# A minibinder at a strand edge and its flanking surfaces

The starting design is a 93-residue minibinder that lays its second strand alongside a strand of its target, a putative restriction endonuclease domain-containing protein from Gammaproteobacteria.

Target sequence: MIALLLIEVADSSYRYDQKTKIPLYARHSIAEVWLFDLTHQSVEVYNAPQPSGYSQRQIARAGQQLSPRLLPKVVVNLTELFEP

Starting design: MKLRIRILRRRDPFEGKDDYIIVLHLGDSPDVEEVLRRVREIFREEPPPPPSERQERFFWKAYRQVRRSVERFLEEEGLSLGEEVEEEARRRR

This is the structural model for those sequences.
Amino acid sequence: MIALLLIEVADSSYRYDQKTKIPLYARHSIAEVWLFDLTHQSVEVYNAPQPSGYSQRQIARAGQQLSPRLLPKVVVNLTELFEP
Amino acid sequence: MKLRIRILRRRDPFEGKDDYIIVLHLGDSPDVEEVLRRVREIFREEPPPPPSERQERFFWKAYRQVRRSVERFLEEEGLSLGEEVEEEARRRR
């Protein structure tokens, strides 16, 4: 069975998660990862896992809506999430 | 086949937390269990920075929005949400 989406939330651990956990998820073929960066109020979206890492990375911010590739009708409103 | 939402949030007996993770998966997912086991191995070798209160507040806000969206999607498709696991919140102390 396959994980469709994994979400991480980071504050001071953003660089640690980027360097240690994201490559691990790619090696285990986690289809899509969202890494929320509370310091920069953004989310990195990783797709297309390979043993060497994810080959696709995008950044999204408030003002956008975000959906997992494998569940396009599931919608997350980034404006609401980043509101204080 | 059921869509499941799992929360893998755990207070580590060390000074910090090692997980703020939400996973959407189909059926049972031993891959998720293996990934989490490997995360704990990495944490032992290179501990992450301590978590913050805003990180925890954001995590729950994100979970609620994701769950609401998933429930709406499943209801519109005539599908049901599988069993969910609300892990570890009561073990903070």
């Amino acid at each position: 069975m396959i994980a469709l989406l994994l979400i991480e939330v980071a504050d001071s651990s953003y660089r640690y998660d980027q360097k240690t956990k994201i490559p691990l998820y790619a090696r285990h073929s986690i289809a899509e990862v969202w890494l929320f960066d509370l310091t920069h109020q953004s989310v990195e979206v990783y797709n297309a896992p390979q043993p060497s890492g994810y080959s696709q990375r995008q950044i999204a911010r408030a003002g956008q809506q975000l959906s997992p590739r494998l569940l396009p009708k599931v919608v997350v409103n980034l404006t609401e999430l980043f509101e204080p | 086949m059921k869509l499941r939402i799992r929360i893998l949030r755990r207070r580590d007996p060390f000074e910090g937390k090692d997980d703020y993770i939400i996973v959407l998966h189909l059926g049972d997912s031993p891959d998720v269990e293996e990934v989490l086991r490997r995360v704990r191995e990495i944490f032992r070798e290179e501990p992450p920075p301590p978590p913050s209160e805003r990180q925890e507040r954001f995590f729950w806000k994100a979970y609620r929005q994701v769950r609401r969206s998933v429930e709406r999607f499943l209801e519109e498709e005539g599908l049901s949400l599988g069993e969910e696991v609300e892990e570890e919140a009561r073990r903070r102390r």

Binder residues I22, L24 and L26 form backbone hydrogen bonds with the target between I2 and I7. The binder's first helix rests against target L24, Y25 and H28, and the following loop passes target Y16 and D11. Its second helix crosses a hydrophobic patch formed by target V9, F36 and L81 and continues to target K73.

All structures and binding effects described here are predicted by computation, and none has been measured. Each variant is made from the best design so far, called the parent.

## The second helix and its leading loop

The first variant carries A62V, at a binder alanine that rests against target L81. With this substitution, predicted affinity holds steady, and the parent is kept. Valine also reaches target I7 and F36, so there seems to be room for a slightly larger side chain, though little reward for it.

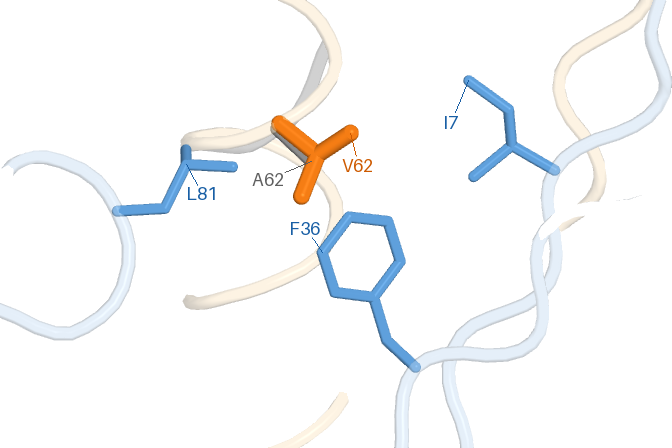
A62V beside target I7, F36 and L81, with the old side chain in gray, the new one in orange and target residues in blue. Here and below, any dashes link polar atoms that lie close in one sampled model; a bond that most other predictions lack is treated as absent in the text.

R68E reverses the charge of a binder arginine that forms a salt bridge with target E80. Against the parent, the variant ties on predicted affinity and is not adopted. The glutamate makes no lasting contact with the target. The bridge probably contributes little, as is common for ion pairs exposed to water.

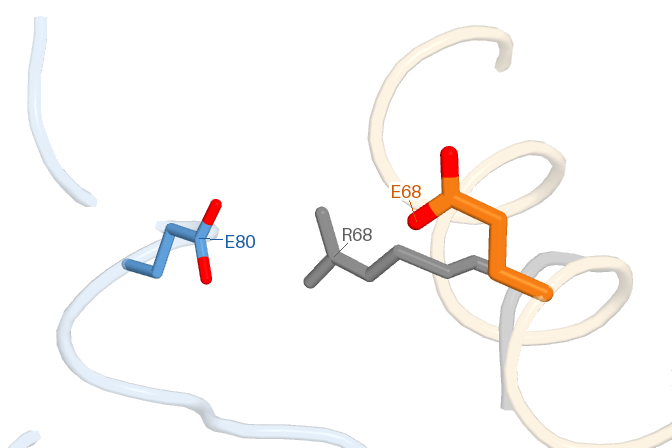
R68E with target E80.

The next variant combines P49F, F58L and F73Y. In the parent, the loop proline touches target S13 and Y16, binder F58 lies against target V9, F36, L38, L81 and F82, and binder F73 meets target K73. Together the substitutions are predicted to stabilize the complex, and this variant becomes the parent.

Binder F49 now contacts target S12 and S13, and binder L58 covers the same patch as before except for F82. The tyrosine adds target L71 and V74, while nearby contacts along the paired strands rearrange. Broader packing at position 73 may help, but no single substitution can be given the credit.

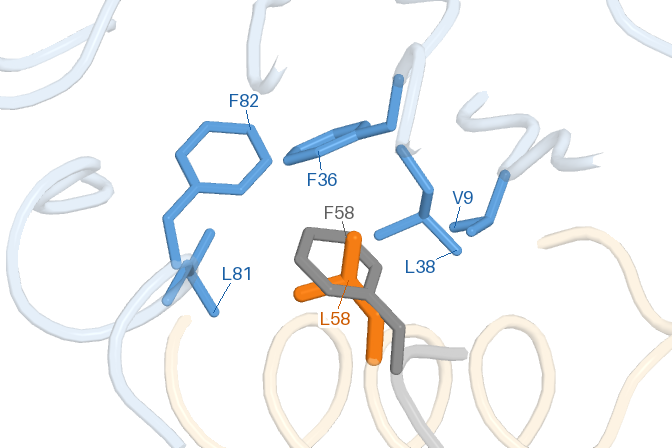
F58L among target V9, F36, L38, L81 and F82.

A62F places an aromatic ring where the binder's alanine touches target L81. In the calculation, this variant binds less strongly than the parent and is set aside. The ring reaches target I7, W34, F36 and V76 as well as L81, but binder K61 loses its hydrogen bond to the backbone of target L81. Since valine was tolerated in the earlier parent, phenylalanine probably exceeds the space available and displaces its neighbours.

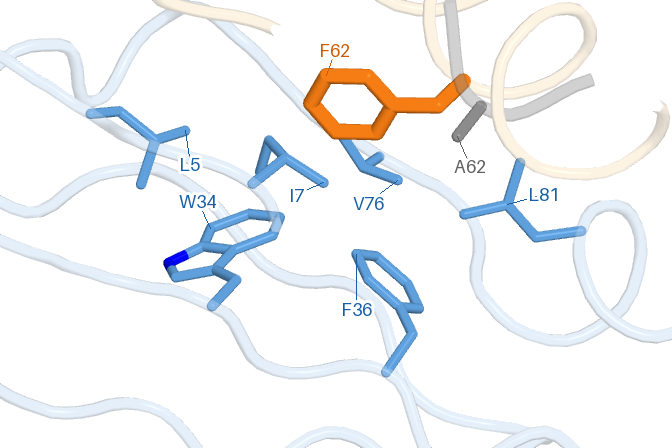
A62F with target L5, I7, W34, F36, V76 and L81.

## The paired strand and the first helix

I21F enlarges a binder strand residue that lies against target E8. The binder carrying it falls far short of the parent in predicted binding. The phenylalanine keeps that contact and adds target L6, while binder D31 and V35 lose touch with target I2. Isoleucine's branched shape suits a strand, and a ring may disturb how the first helix sits beside it.

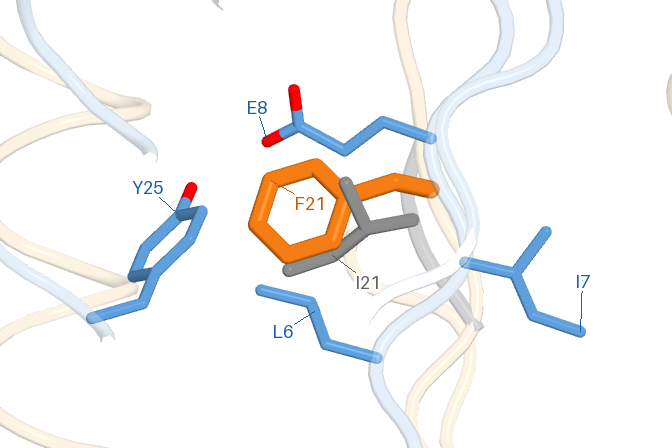
I21F with target L6, I7, E8 and Y25.

L24Y alters the middle of the same strand, where the binder's leucine shares a backbone hydrogen bond with target L5 and contacts target L5 and L71. Predicted affinity falls steeply, and the leucine stays. The tyrosine's backbone pairs with target L4 and L5, but the whole binder shifts, and neither this residue nor binder L3 still reaches target L71. Binder D19 gains a salt bridge to target K21 while approaching the like charges of target E8 and D17. A large, polar-tipped ring apparently cannot fit this aliphatic site without moving the binder.

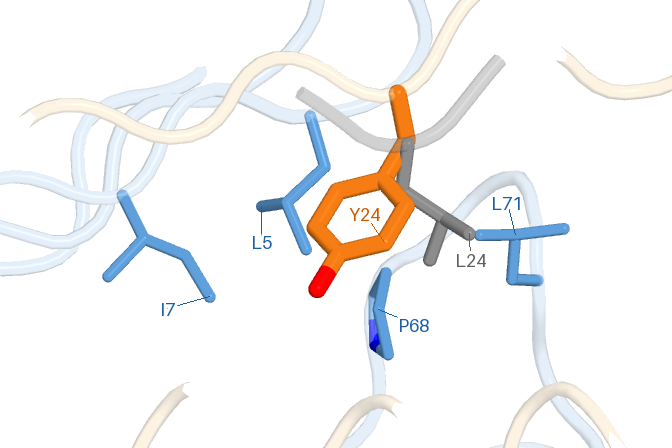
L24Y with target L5, I7, P68 and L71.

L36R introduces a charge into the binder's first helix, at a leucine that only grazes target L4. Against the parent, it loses heavily on computed affinity. Arginine finds no stable partner on the target, and binder V23 and H25 lose their packing against target L4. The leucine may therefore matter as hydrophobic support for the binder's strand, despite its slight direct contact.

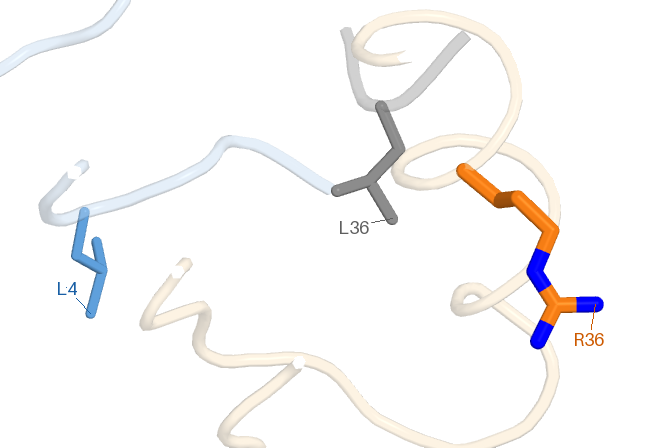
L36R near target L4.

## Around the target loop from L71 to N77

E76W replaces a glutamate of the binder's second helix that has no persistent contact with the target. The modelled complex is about as stable as before, and the parent is retained. Tryptophan does not engage the target either, so its large surface appears to go unused.

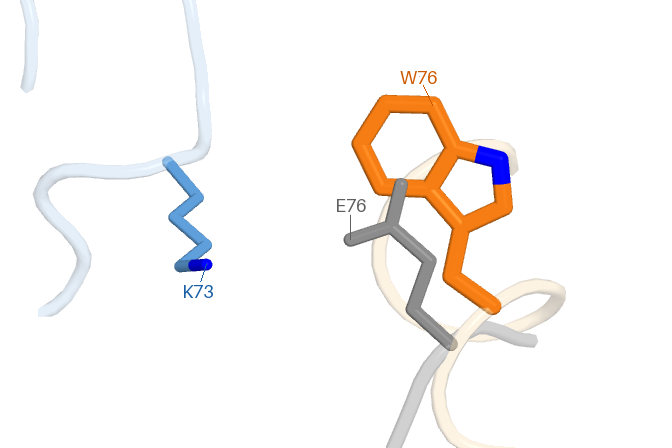
E76W with target K73.

S69F removes a binder serine that touches target V74 and hydrogen-bonds to the backbone of target V75. The variant is predicted to bind less strongly than the parent. Phenylalanine lies against target V75 and V76 but has no hydroxyl to offer the backbone. The lost hydrogen bond, the added bulk or both could account for the decline.

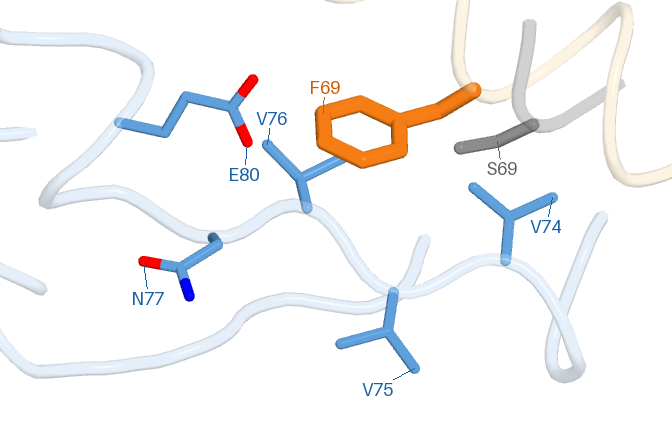
S69F with target V74, V75, V76, N77 and E80.

E77D shortens the binder side chain that forms a salt bridge with target K73. This design matches the parent in predicted binding and is not carried forward. Aspartate preserves the bridge and rests against the lysine, whose flexibility probably accommodates either length of acid.

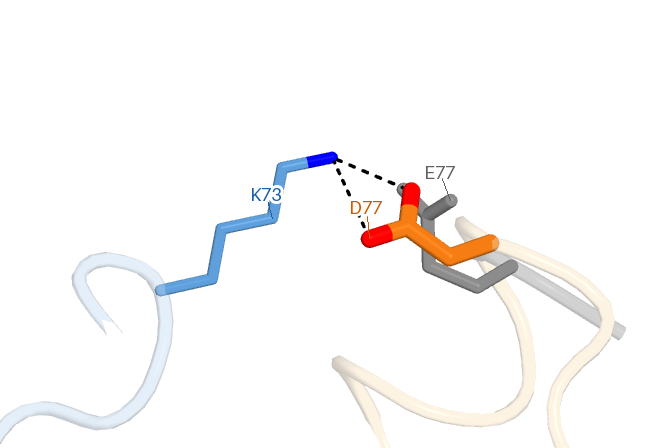
E77D beside target K73.

Y73E puts an acid in place of the binder tyrosine that spans target L71, K73 and V74. Computed affinity falls, so the tyrosine remains. Glutamate touches only the lysine and forms no salt bridge with it. This site seems to favor a ring covering nonpolar surface over a complementary charge.

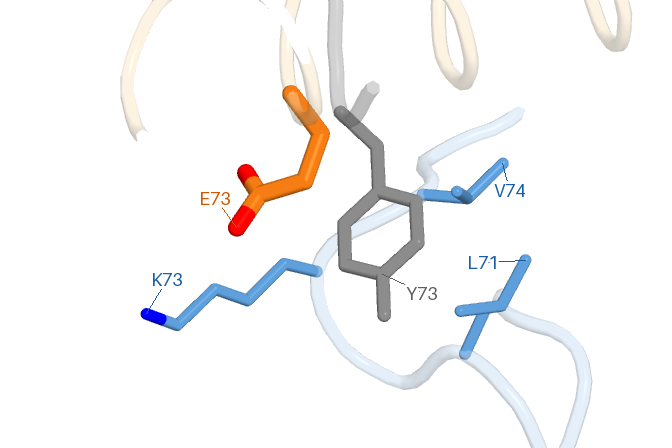
Y73E with target L71, K73 and V74.

L3P changes a leucine in the binder's first strand that also contacts target L71. The variant loses to the parent by a wide margin in predicted affinity. Proline makes no lasting target contact, and binder Y73 also parts from target L71. Because proline lacks an amide hydrogen and restricts the backbone, damage to the binder's own sheet is a likely contributor.

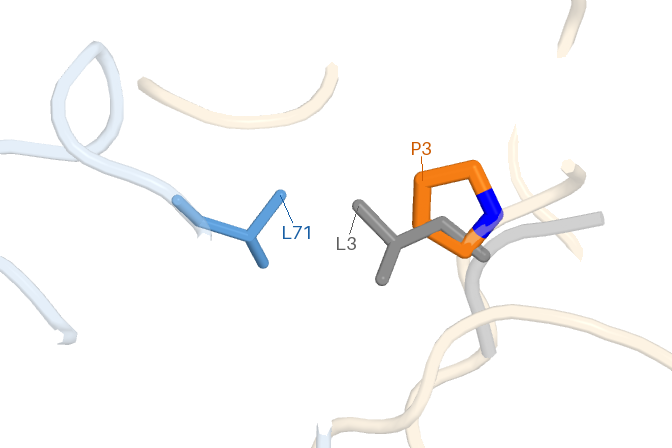
L3P with target L71.

## The strand and the helices on either side

L36D, P47I and E76S are made together. Binder L36 brushes target L4, binder P47 sits against target S13 and Y16, and binder E76 has no regular partner on the target. The predicted result is a strongly destabilized complex. Neither aspartate nor serine engages the target, isoleucine only skims target Y16, and binder V23 and H25 again lose target L4. The resemblance to L36R makes the charge at position 36 a plausible cause, although its effect is not isolated here.

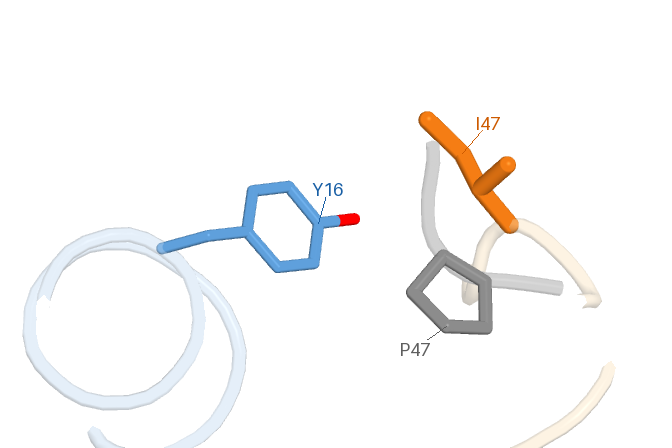
P47I with target Y16, with the old binder superimposed on the new pose.

Another combination joins L26R, R38M and E86D. Binder L26 touches target A3 and pairs with its backbone, binder R38 contacts target H28, and binder E86 makes no sustained contact. This variant is expected to bind far less strongly than the parent. The new arginine lies against target L4 without the backbone bond, methionine touches target H28 and I30, and aspartate stays unengaged. Fraying at the end of the strand pair may be responsible, but the other substitutions could share the cost.

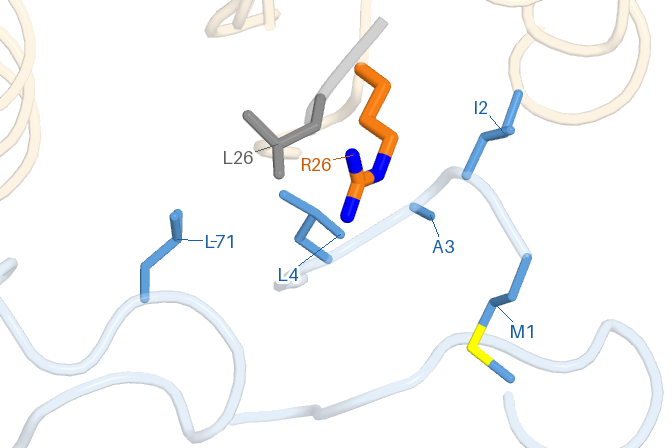
L26R with target M1, I2, A3, L4 and L71.

L36M returns to the binder leucine at the margin of target L4. The binder carrying it performs about as well as the parent in predicted binding, and leucine is kept. Methionine makes the same glancing contact. Set beside the arginine and aspartate variants, this suggests that position 36 needs hydrophobic character more than an exact shape.

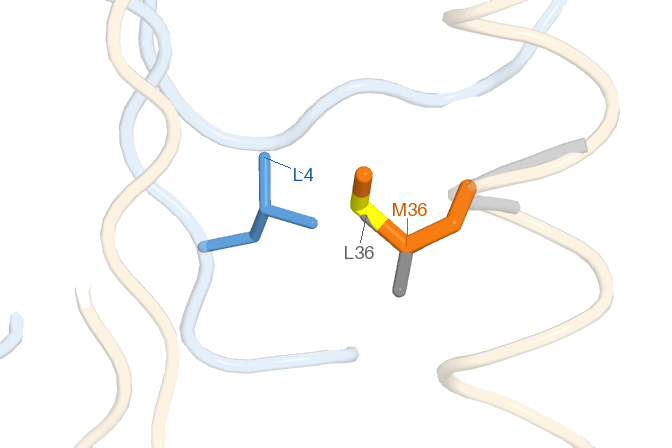
L36M near target L4.

H25A, Q65L and S69R alter the strand and second helix at once. Binder H25 contacts target L4. Binder Q65 touches target N77 and L81 and hydrogen-bonds to target E80 and the N77 backbone, while binder S69 touches target V74 and bonds to the V75 backbone. With these substitutions, predicted affinity drops sharply.

Alanine scarcely reaches target A3 and L4. Leucine meets target V76, E80 and L81 but cannot make the glutamine's hydrogen bonds. Arginine keeps the bond to target V75 and adds a salt bridge with target E80. The losses at binder positions 25 and 65 may outweigh that bridge, though their shares cannot be separated.

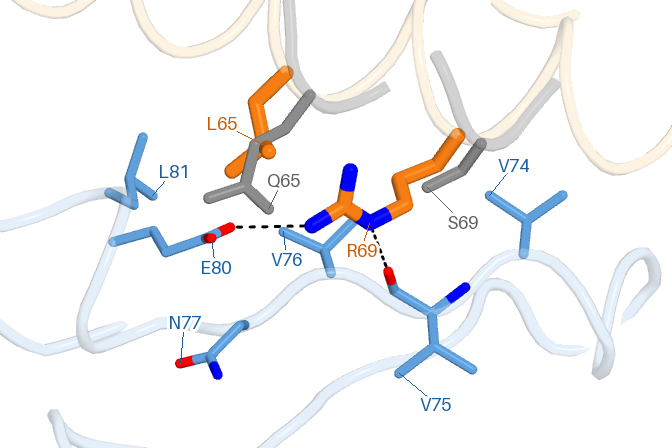
Q65L and S69R with target V74, V75, V76, N77, E80 and L81.

S52N changes a binder loop serine that touches and hydrogen-bonds to target D11. It ties with the parent on modelled affinity and is not retained. Asparagine makes the same interactions, suggesting that either small hydrogen-bond donor can serve this carboxylate.

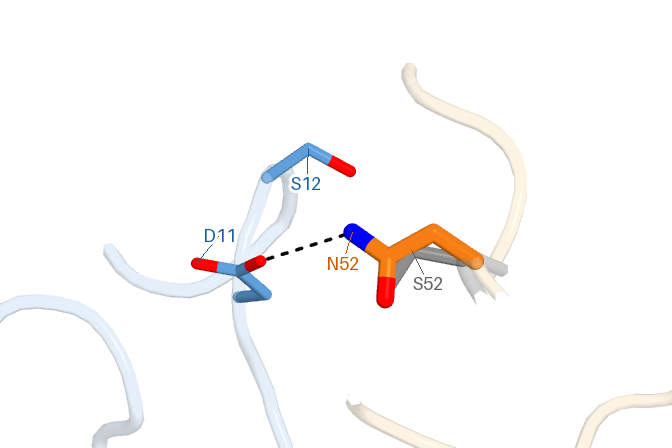
S52N with target D11 and S12.

V66L lengthens a valine of the binder's second helix that only just reaches target I7, V74 and V76. The substitution is predicted to stabilize the complex, and the variant becomes the new parent. Leucine settles against target V76. Elsewhere, binder L24 gains a backbone hydrogen bond with target L4 and binder F49 one with target S13, while binder L26 loses its bond to target A3. The longer side chain probably closes a loosely packed gap, with small adjustments across the interface.

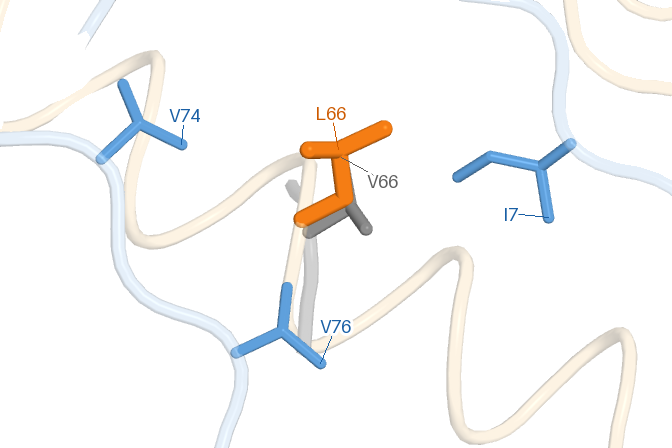
V66L with target I7, V74 and V76.

I22F, L24Y and I42R are introduced into this parent. Binder I22 pairs with and lies against target I7, binder L24 pairs with target L4 and L5, and binder I42 contacts K21, L24 and Y25 of the target helix. The resulting binder greatly underperforms the parent in predicted binding and is discarded.

The rings still touch the target strand, but the backbone bonds to target I7 and L5 are gone, and arginine retains only target L24. Bulky side chains probably pry the strands apart, consistent with the earlier result for L24Y alone. Reduced packing against the target helix may add to the loss.

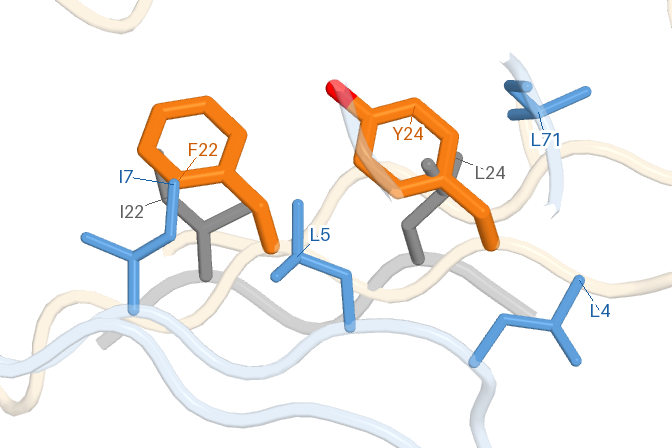
L24Y and I22F with target L4, L5, I7 and L71.

## The interface as a whole

The best design is the V66L variant, which also carries P49F, F58L and F73Y. It is predicted to bind far better than the starting design, and its interface is modelled with confidence.

Final design: MKLRIRILRRRDPFEGKDDYIIVLHLGDSPDVEEVLRRVREIFREEPPFPPSERQERLFWKAYRQLRRSVERYLEEEGLSLGEEVEEEARRRR

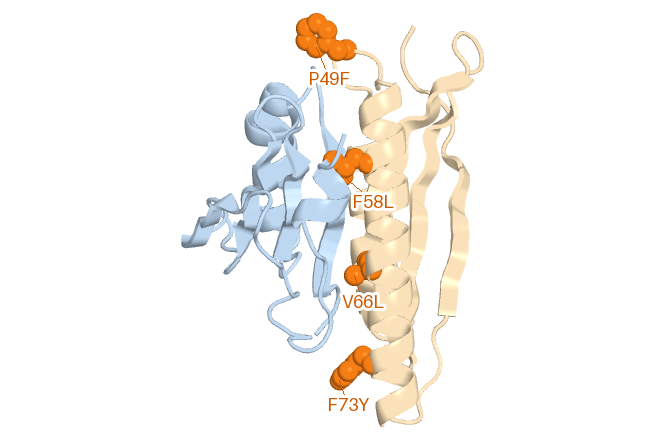
The final complex, with the target in pale blue, the binder in pale orange and side chains that differ from the start as orange spheres.

The predictions favor a binder that pairs its strand with target L4 to I7 and keeps aliphatic side chains at binder positions 21, 22, 24 and 26. Leucine at binder position 3 and leucine or methionine at 36 appear to support this arrangement, while binder I42 covers the target helix.

Along the binder's second helix, they favor hydrophobic residues sized to their sites: leucine at 58 over target V9 and F36, alanine or valine at 62, leucine at 66 against target V76, and an aromatic ring at 73 over target L71, K73 and V74. The preferred design also keeps hydrogen-bond donors at binder positions 52, 65 and 69, facing target D11 and the backbones of target N77 and V75. Binder positions 68, 76 and 77 tolerate the substitutions tried, with no predicted gain.

The changes to avoid in the binder, on these predictions, are aromatic rings at 21, 24, 62 and 69, charge at 36, an acid at 73 and proline in the first strand. Added contact seems to help only where the side chain fits and the strands stay paired.